Designing a minibinder for an Aha1-like domain

The target is an Activator of Hsp90 ATPase homologue 1/2-like C-terminal domain-containing protein from Bacteroidota.

Target sequence: MKAQVVIQIVYPQPVEQVWKAITDKEAMKIWYFDIPDFQAETGRSFDFYEPGGKNEYHHFALVQQVIPYKKLKHSWANPSHSKGISVLTWELEQLDAGTQVTLTHEGLENLADGGDAFLPENYEKGWNEILHKSLKSYLNNI

Starting binder, 69 residues: SYEEMKRYYIAYIEEKLKNPDLSEFERKALQNILEDLKNGKITARKAIILLRHVKVWGEEEREEEAARQ

Predicted structure:
Amino acid sequence: MKAQVVIQIVYPQPVEQVWKAITDKEAMKIWYFDIPDFQAETGRSFDFYEPGGKNEYHHFALVQQVIPYKKLKHSWANPSHSKGISVLTWELEQLDAGTQVTLTHEGLENLADGGDAFLPENYEKGWNEILHKSLKSYLNNI
Amino acid sequence: SYEEMKRYYIAYIEEKLKNPDLSEFERKALQNILEDLKNGKITARKAIILLRHVKVWGEEEREEEAARQ
């Protein structure tokens, strides 16, 4: 059974500021995760351990598509817990009111062998906190 | 052994890169994996994980192309 999370939010900042926030590793260190090897370039991989855990959640990704100011698509896997691969897509649209971000996490059924931490509802809760609290706060304070 | 595994995957990637029909994503990803494996920046085990990601994406592209026809 296919499973996905889709979250959409509008930030008042222009698309260039939002794009920088989601693709600049120093910005990401503030609102997201510390990903020292991050590069928003097709064919580049990155990985990190989620903070607060004792290296329990290893996140691993390979960048599949980048359209500057519009789209960042990359795989998303948790190789210490699951053999599956999911896909995370960030899409930005400039609106009169600001920037619409649509985050789509699909293929979550592929992570089911990793246990309850990888259930779609747990990802939905986590992405909602990140987008509605962490990134929102970051953008409002730059 | 680890060294035999490493040599195997280097040769595997080099052979894959001879395919002129690789997508931009596939070519860039394989080139990066090969370079990093040769230079010791990633282990053979990490290269295997990355190669699986490359394969999954390539299969999805071909399936989507077929569905459009």
């Amino acid at each position: 059974m296919k499973a996905q999370v889709v979250i959409q939010i509008v930030y008042p900042q222009p698309v260039e500021q939002v794009w920088k926030a989601i693709t600049d590793k120093e910005a990401m260190k503030i609102w997201y995760f510390d990903i020292p090897d991050f590069q928003a370039e097709t064919g580049r991989s990155f990985d990190f351990y989620e903070p607060g855990g004792k290296n329990e959640y290893h996140h691993f990704a390979l960048v599949q598509q980048v359209i500057p100011y519009k789209k960042l698509k990359h795989s998303w896997a948790n190789p210490s817990h699951s053999k599956g691969i999911s896909v995370l897509t960030w899409e930005l649209e400039q609106l009169d009111a600001g920037t619409q971000v649509t985050l789509t996490h699909e293929g979550l059924e592929n992570l089911a062998d990793g246990g309850d931490a990888f259930l779609p509802e747990n990802y939905e809760k986590g992405w909602n906190e990140i987008l509605h609290k962490s990134l929102k706060s970051y953008l409002n304070n730059i | 052994s680890y060294e035999e595994m490493k040599r195997y995957y280097i040769a595997y990637i080099e052979e894959k890169l001879k395919n002129p029909d690789l997508s931009e994503f596939e070519r860039k990803a394989l080139q990066n994996i090969l370079e990093d494996l040769k230079n010791g920046k990633i282990t053979a085990r990490k290269a295997i994980i990355l190669l699986r990601h490359v394969k999954v994406w390539g299969e999805e592209e071909r399936e989507e192309e077929a569905a459009r026809q």

The site is a face of strands and nearby loops, including target Phe60, Leu62 and Ile85, with Arg44 and Asp47 alongside. The binder meets it with helices 2 and 3. Every structure here, and every gain, loss or tie, is a computed estimate rather than a measurement. Each variant is made from, and compared with, the best design so far.

1. Q: In helix 3, binder Arg52 rests on target Ile85, while binder His53 hydrogen-bonds to target Ser75 and contacts Phe60, Leu62 and Ile85. What does R52Y/H53L do?

A: The pair is computed to be unfavorable. Tyr52 hydrogen-bonds to the backbone of target Lys83. Leu53 keeps the nonpolar contacts but cannot bond to target Ser75, a possible cause of the decline.

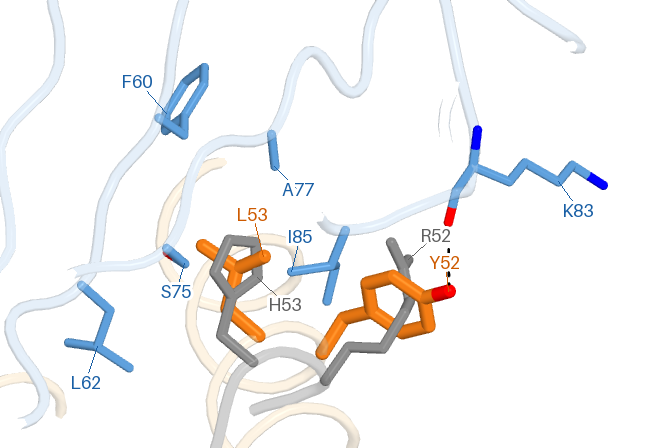
R52Y/H53L near target Phe60, Leu62, Ser75, Lys83 and Ile85, with old side chains gray, new ones orange and target residues blue. Each close-up shows one of several predicted models, with close polar atoms joined by dashes; the discussion ignores those that don't recur across predictions.

2. Q: Binder Lys46 forms a salt bridge with target Asp47 and, like binder Ile49, lies against target Phe60. How does K46D/I49L fare?

A: It is computed to be neutral and is not kept. Asp46 has no lasting contact, while Leu49 touches target Phe60 and Pro79. The bridge may be dispensable here, or other contacts may compensate.

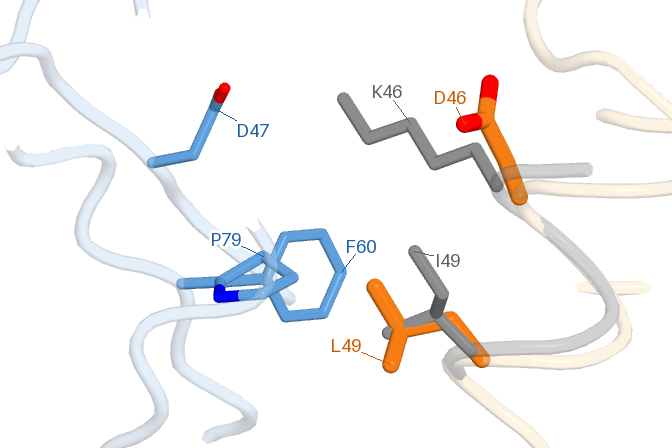
K46D/I49L beside target Asp47, Phe60 and Pro79.

3. Q: What if R52V alone shortens the binder side chain resting on target Ile85?

A: The computed effect is neutral, so Arg52 stays. Valine only grazes target Ile85, suggesting that this contact contributes little at this stage.

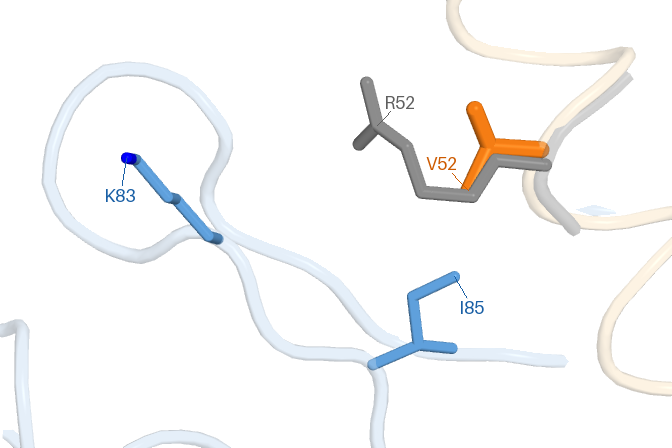
R52V beside target Lys83 and Ile85.

4. Q: Binder Leu50 sits against target Ser45 and Phe60, and binder Val54 brushes target Leu62. What comes of L50M/V54S?

A: This variant is computed to be unfavorable. Both new residues keep similar contacts, though binder Ala29 loses target Leu62. Polar serine may suit that nonpolar neighborhood poorly, but the edits cannot be separated.

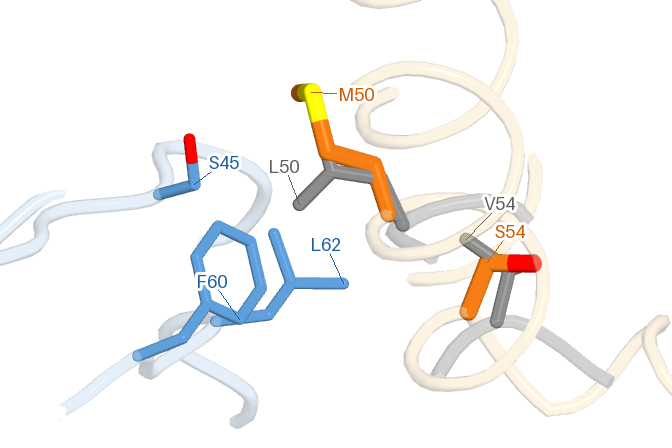
L50M/V54S with target Ser45, Phe60 and Leu62.

5. Q: How does L50Q, which puts an amide in place of the leucine against target Ser45 and Phe60, compare?

A: It is computed to be unfavorable. Gln50 retains target Phe60 but not Ser45, and binder Lys46 leaves that ring. Leucine's shape and nonpolar surface probably fit better.

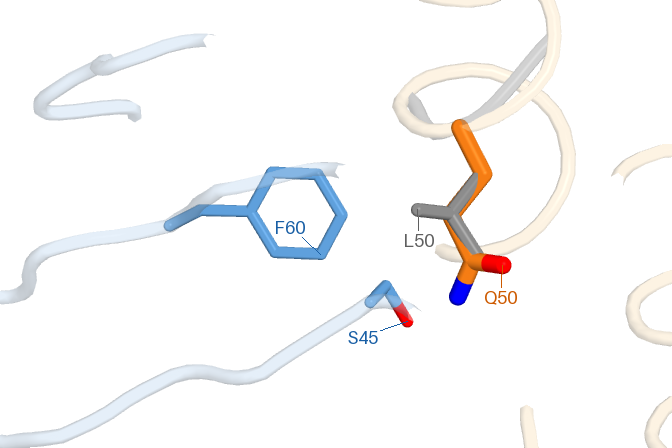
L50Q beside target Ser45 and Phe60.

6. Q: Binder Ala29, in helix 2, contacts target Leu62, which binder Val54 just reaches. What happens with A29E/V54L?

A: The result is computed to be neutral, and neither edit is retained. Glu29 skims target Gly43 and Leu54 skims Leu62. The binder shifts, with its Trp57 taking over target Thr42 and Leu62 from its Phe25, perhaps an even trade.

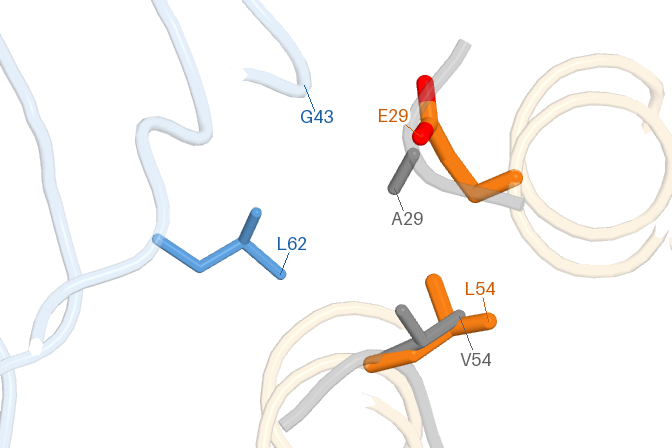
A29E/V54L near target Gly43 and Leu62.

7. Q: K46R/V54E changes the lysine bridging to target Asp47 and the valine at the edge of target Leu62. What follows?

A: The pair is computed to be strongly unfavorable. No reliable binding arrangement emerges, so new contacts cannot be read. A negative charge near target Leu62 is a plausible, unproven cause.

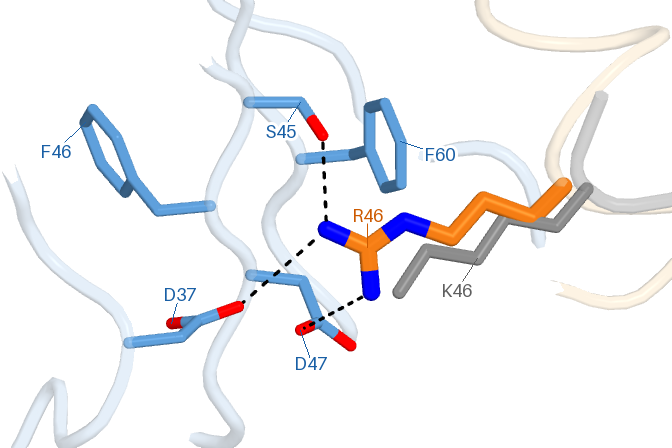
K46R with target Asp37, Ser45, Phe46, Asp47 and Phe60.

8. Q: Binder Asn32 hydrogen-bonds to the backbone of target Gly43 and leans on Arg44, while binder Leu50 meets target Ser45 and Phe60. What does N32Q/L50P do?

A: The computed effect is unfavorable. Gln32 bonds to target Arg44 instead, Pro50 keeps only Phe60, and binder Lys46 loses its salt bridge. Proline may distort helix 3, though either edit could contribute.

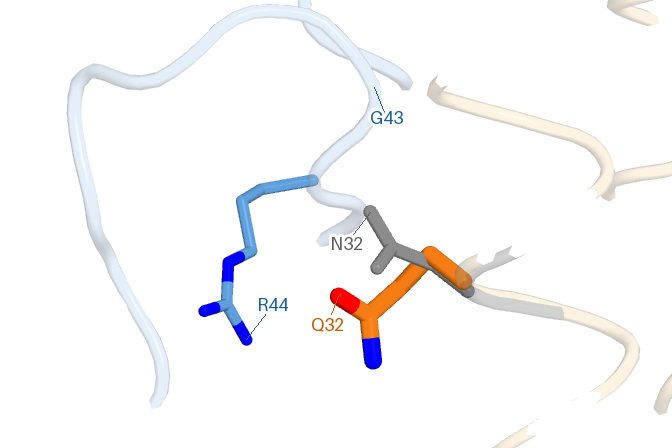
N32Q beside target Gly43 and Arg44.

9. Q: Binder His53 bonds to target Ser75 amid Phe60, Leu62 and Ile85. How does the larger ring of H53Y fare?

A: It is computed to be unfavorable. Tyr53 keeps the nonpolar neighbors and adds target Ala77, but loses Ser75. Leucine also lacked that bond, suggesting that packing alone does not replace it.

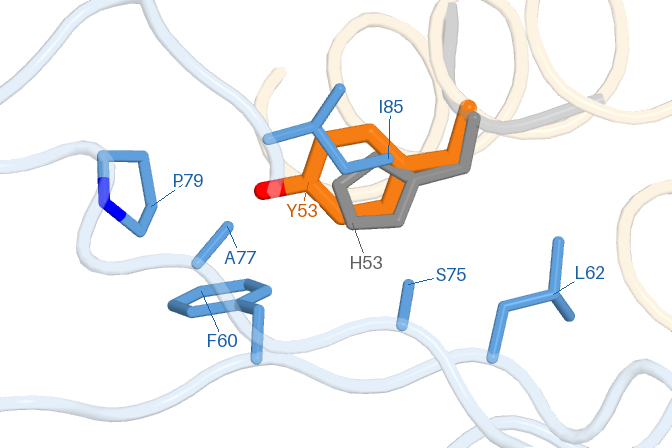
H53Y among target Phe60, Leu62, Ser75, Ala77, Pro79 and Ile85.

10. Q: Binder Lys28 lies on target Thr42, and binder Glu60 has no persistent partner. What is the effect of K28L/E60Q?

A: The pair is computed to be favorable and joins the best design so far. Leu28 stays on target Thr42, Gln60 grazes target Lys73 and Val87, and binder Ile49 gains target Pro79. Leucine may suit threonine's methyl group, though this variant cannot apportion credit.

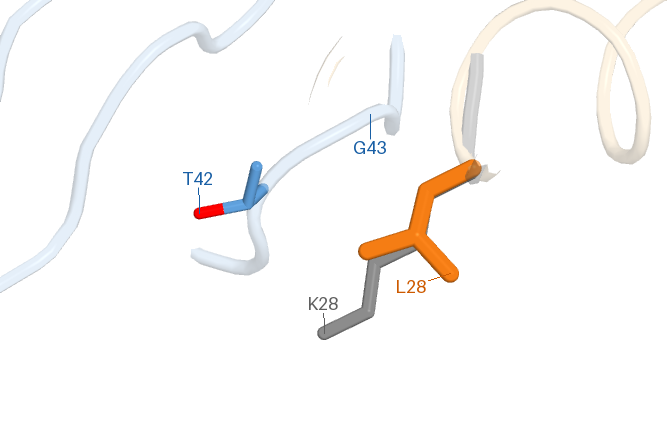
K28L beside target Thr42 and Gly43.

11. Q: Binder Asp36, in helix 2, forms a salt bridge with target Arg44. What does lengthening it with D36E do?

A: This edit is computed to be favorable and is carried forward. Glu36 keeps the bridge, and binder Phe25 gains target Gly43, although binder Asn32 loses a hydrogen bond to target Arg44. The extra reach may let the helix settle more comfortably.

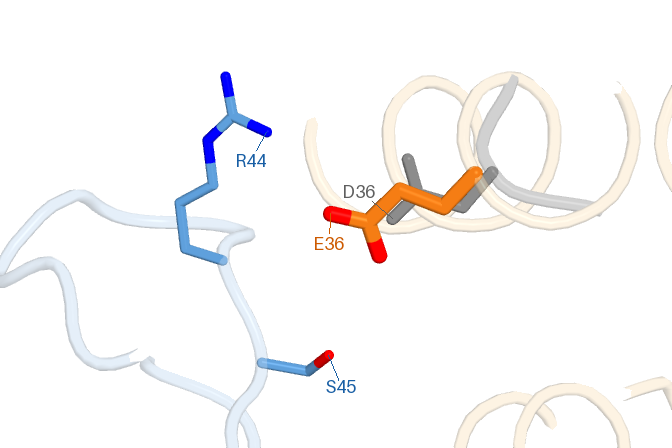
D36E beside target Arg44 and Ser45.

12. Q: Binder Arg45 makes only glancing contact with target Phe60 and Ser80. How does R45Q compare?

A: It is computed to be neutral and is set aside. Gln45 finds no regular partner, so this position appears peripheral.

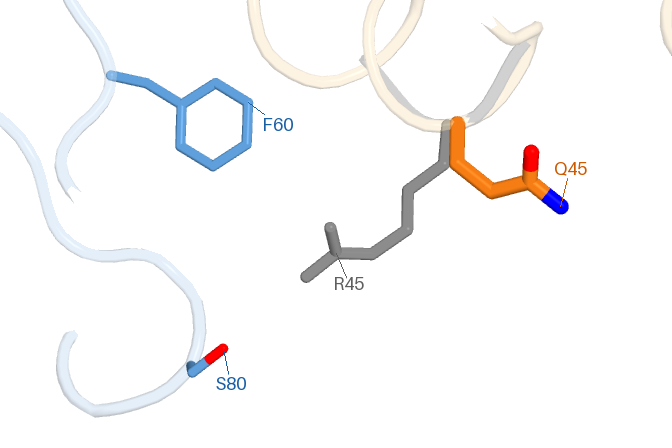
R45Q near target Phe60 and Ser80.

13. Q: Binder Phe25 covers target Thr42, Gly43, Leu62 and Gln64, and binder Glu36 pairs with target Arg44. What comes of F25Y/E36Y?

A: The variant is computed to be unfavorable. Tyr25 only brushes target Thr42, and Tyr36 offers Arg44 a hydrogen bond in place of a salt bridge. Either loss could be responsible.

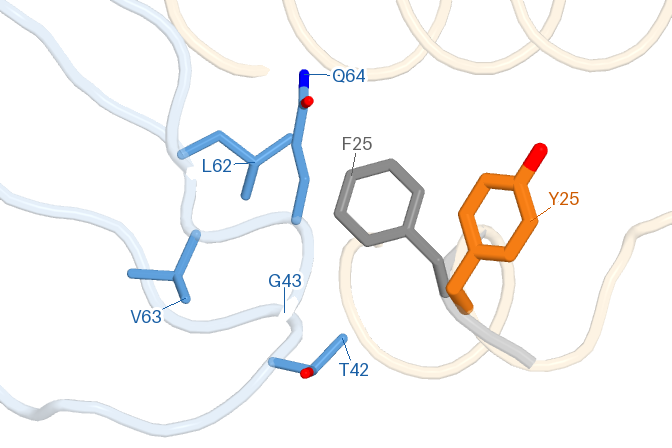
F25Y with target Thr42, Gly43, Leu62, Val63 and Gln64.

14. Q: Binder Lys46 now bridges target Asp37 and Asp47 beside Phe60, and binder Phe25 covers the patch around target Leu62. What does F25Q/K46Y do?

A: It is computed to be strongly unfavorable. Gln25 holds only target Thr42, while Tyr46 stays on Phe60 and hydrogen-bonds to Asp47 without pairing charges. Lost aromatic packing and lost bridges may both count.

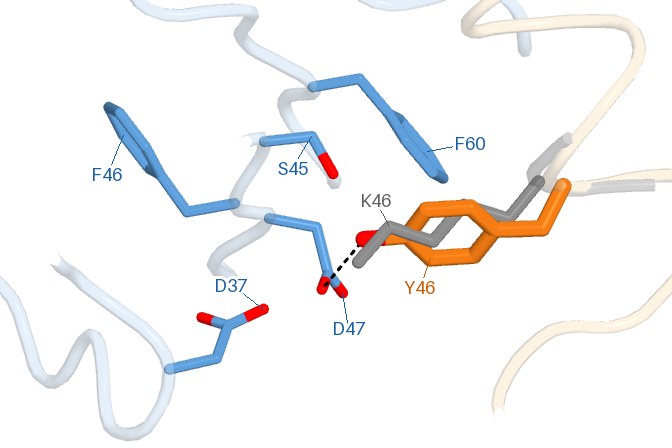
K46Y with target Asp37, Ser45, Phe46, Asp47 and Phe60.

15. Q: Binder Arg52 now bonds to the backbone of target Lys83 and rests on Ile85, while binder Lys55 has no stable target contact. How does R52K/K55A fare?

A: The computed effect is strongly unfavorable. Lys52 keeps the same interactions and Ala55 remains without a partner, so the contacts do not explain the drop.

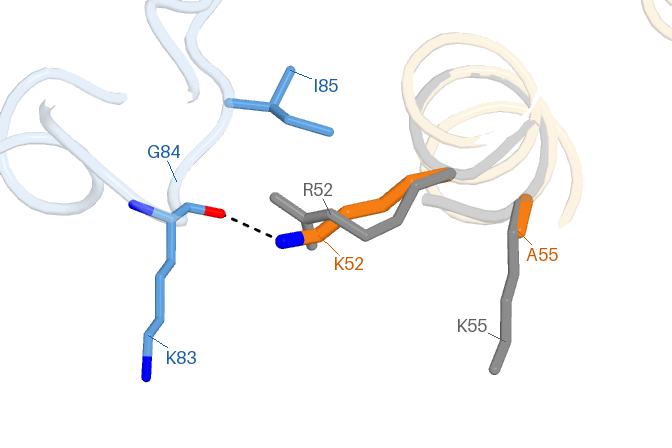
R52K/K55A near target Lys83, Gly84 and Ile85.

16. Q: Binder Leu28 lies on target Thr42. What happens when L28K restores the starting lysine?

A: The reversal is computed to be strongly unfavorable. Lys28 still touches target Thr42, so contact alone is not enough. This single edit shows that leucine matters in this design, perhaps because it buries the threonine without bringing a charge along.

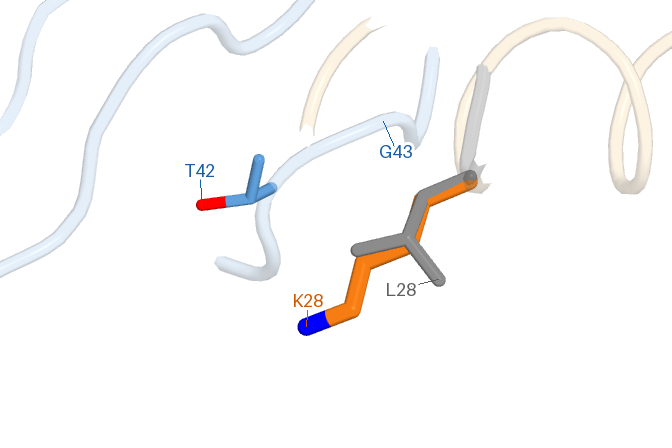
L28K beside target Thr42 and Gly43.

17. Q: F25M/E36K replaces the ring over target Leu62 and the acid paired with target Arg44. What results?

A: The pair is computed to be strongly unfavorable. Met25 keeps target Thr42, Leu62 and Gln64. Lys36 abandons Arg44 for target Asp37 and Ser45, while binder Lys46 loses its bridge to Asp37. The lysines may compete, though methionine could share the blame.

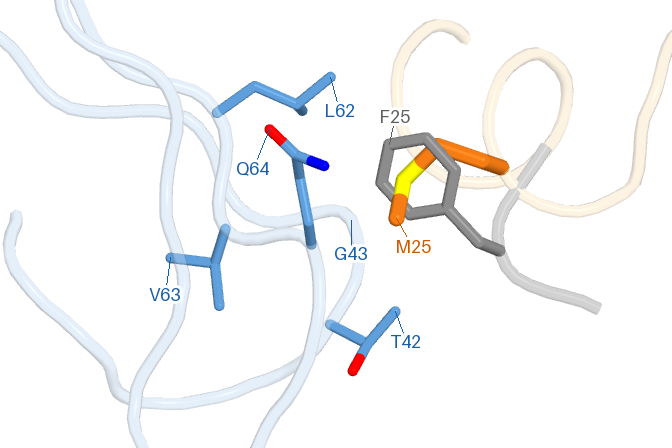
F25M with target Thr42, Gly43, Leu62, Val63 and Gln64.

The best design overall is variant 11, carrying K28L/D36E/E60Q. It is computed to be far more favorable than the start, with a confidently predicted interface.

Final sequence: SYEEMKRYYIAYIEEKLKNPDLSEFERLALQNILEELKNGKITARKAIILLRHVKVWGEQEREEEAARQ

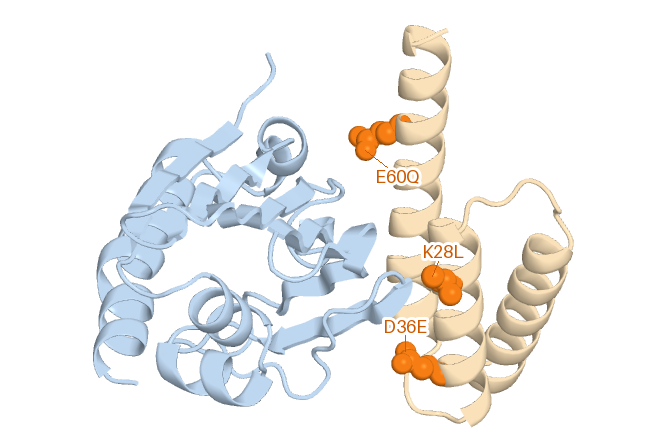
The final complex, with the target pale blue, the binder pale orange and side chains that differ from the start as orange spheres.

What does this target want from a binder? On helix 2, the predictions favor nonpolar Leu28 against target Thr42 and the long acid Glu36 reaching target Arg44. They also favor keeping binder Phe25 over target Leu62 and binder Asn32 at the target Gly43 backbone, though these were only changed alongside other edits.

On helix 3, they favor His53, which combines nonpolar packing with a hydrogen bond to target Ser75, and Leu50 against target Ser45. Binder Lys46 complements target Asp37 and Asp47, although an early variant tolerated its loss. Binder Ile49 covers target Phe60 and Pro79, and binder Arg45 seems replaceable.

In the binder, the predictions argue against lysine at 28, glutamine at 50 and tyrosine at 53. Paired edits add caution about proline at 50, polar or charged residues at 54, losing the acid at 36, and combining R52K with K55A.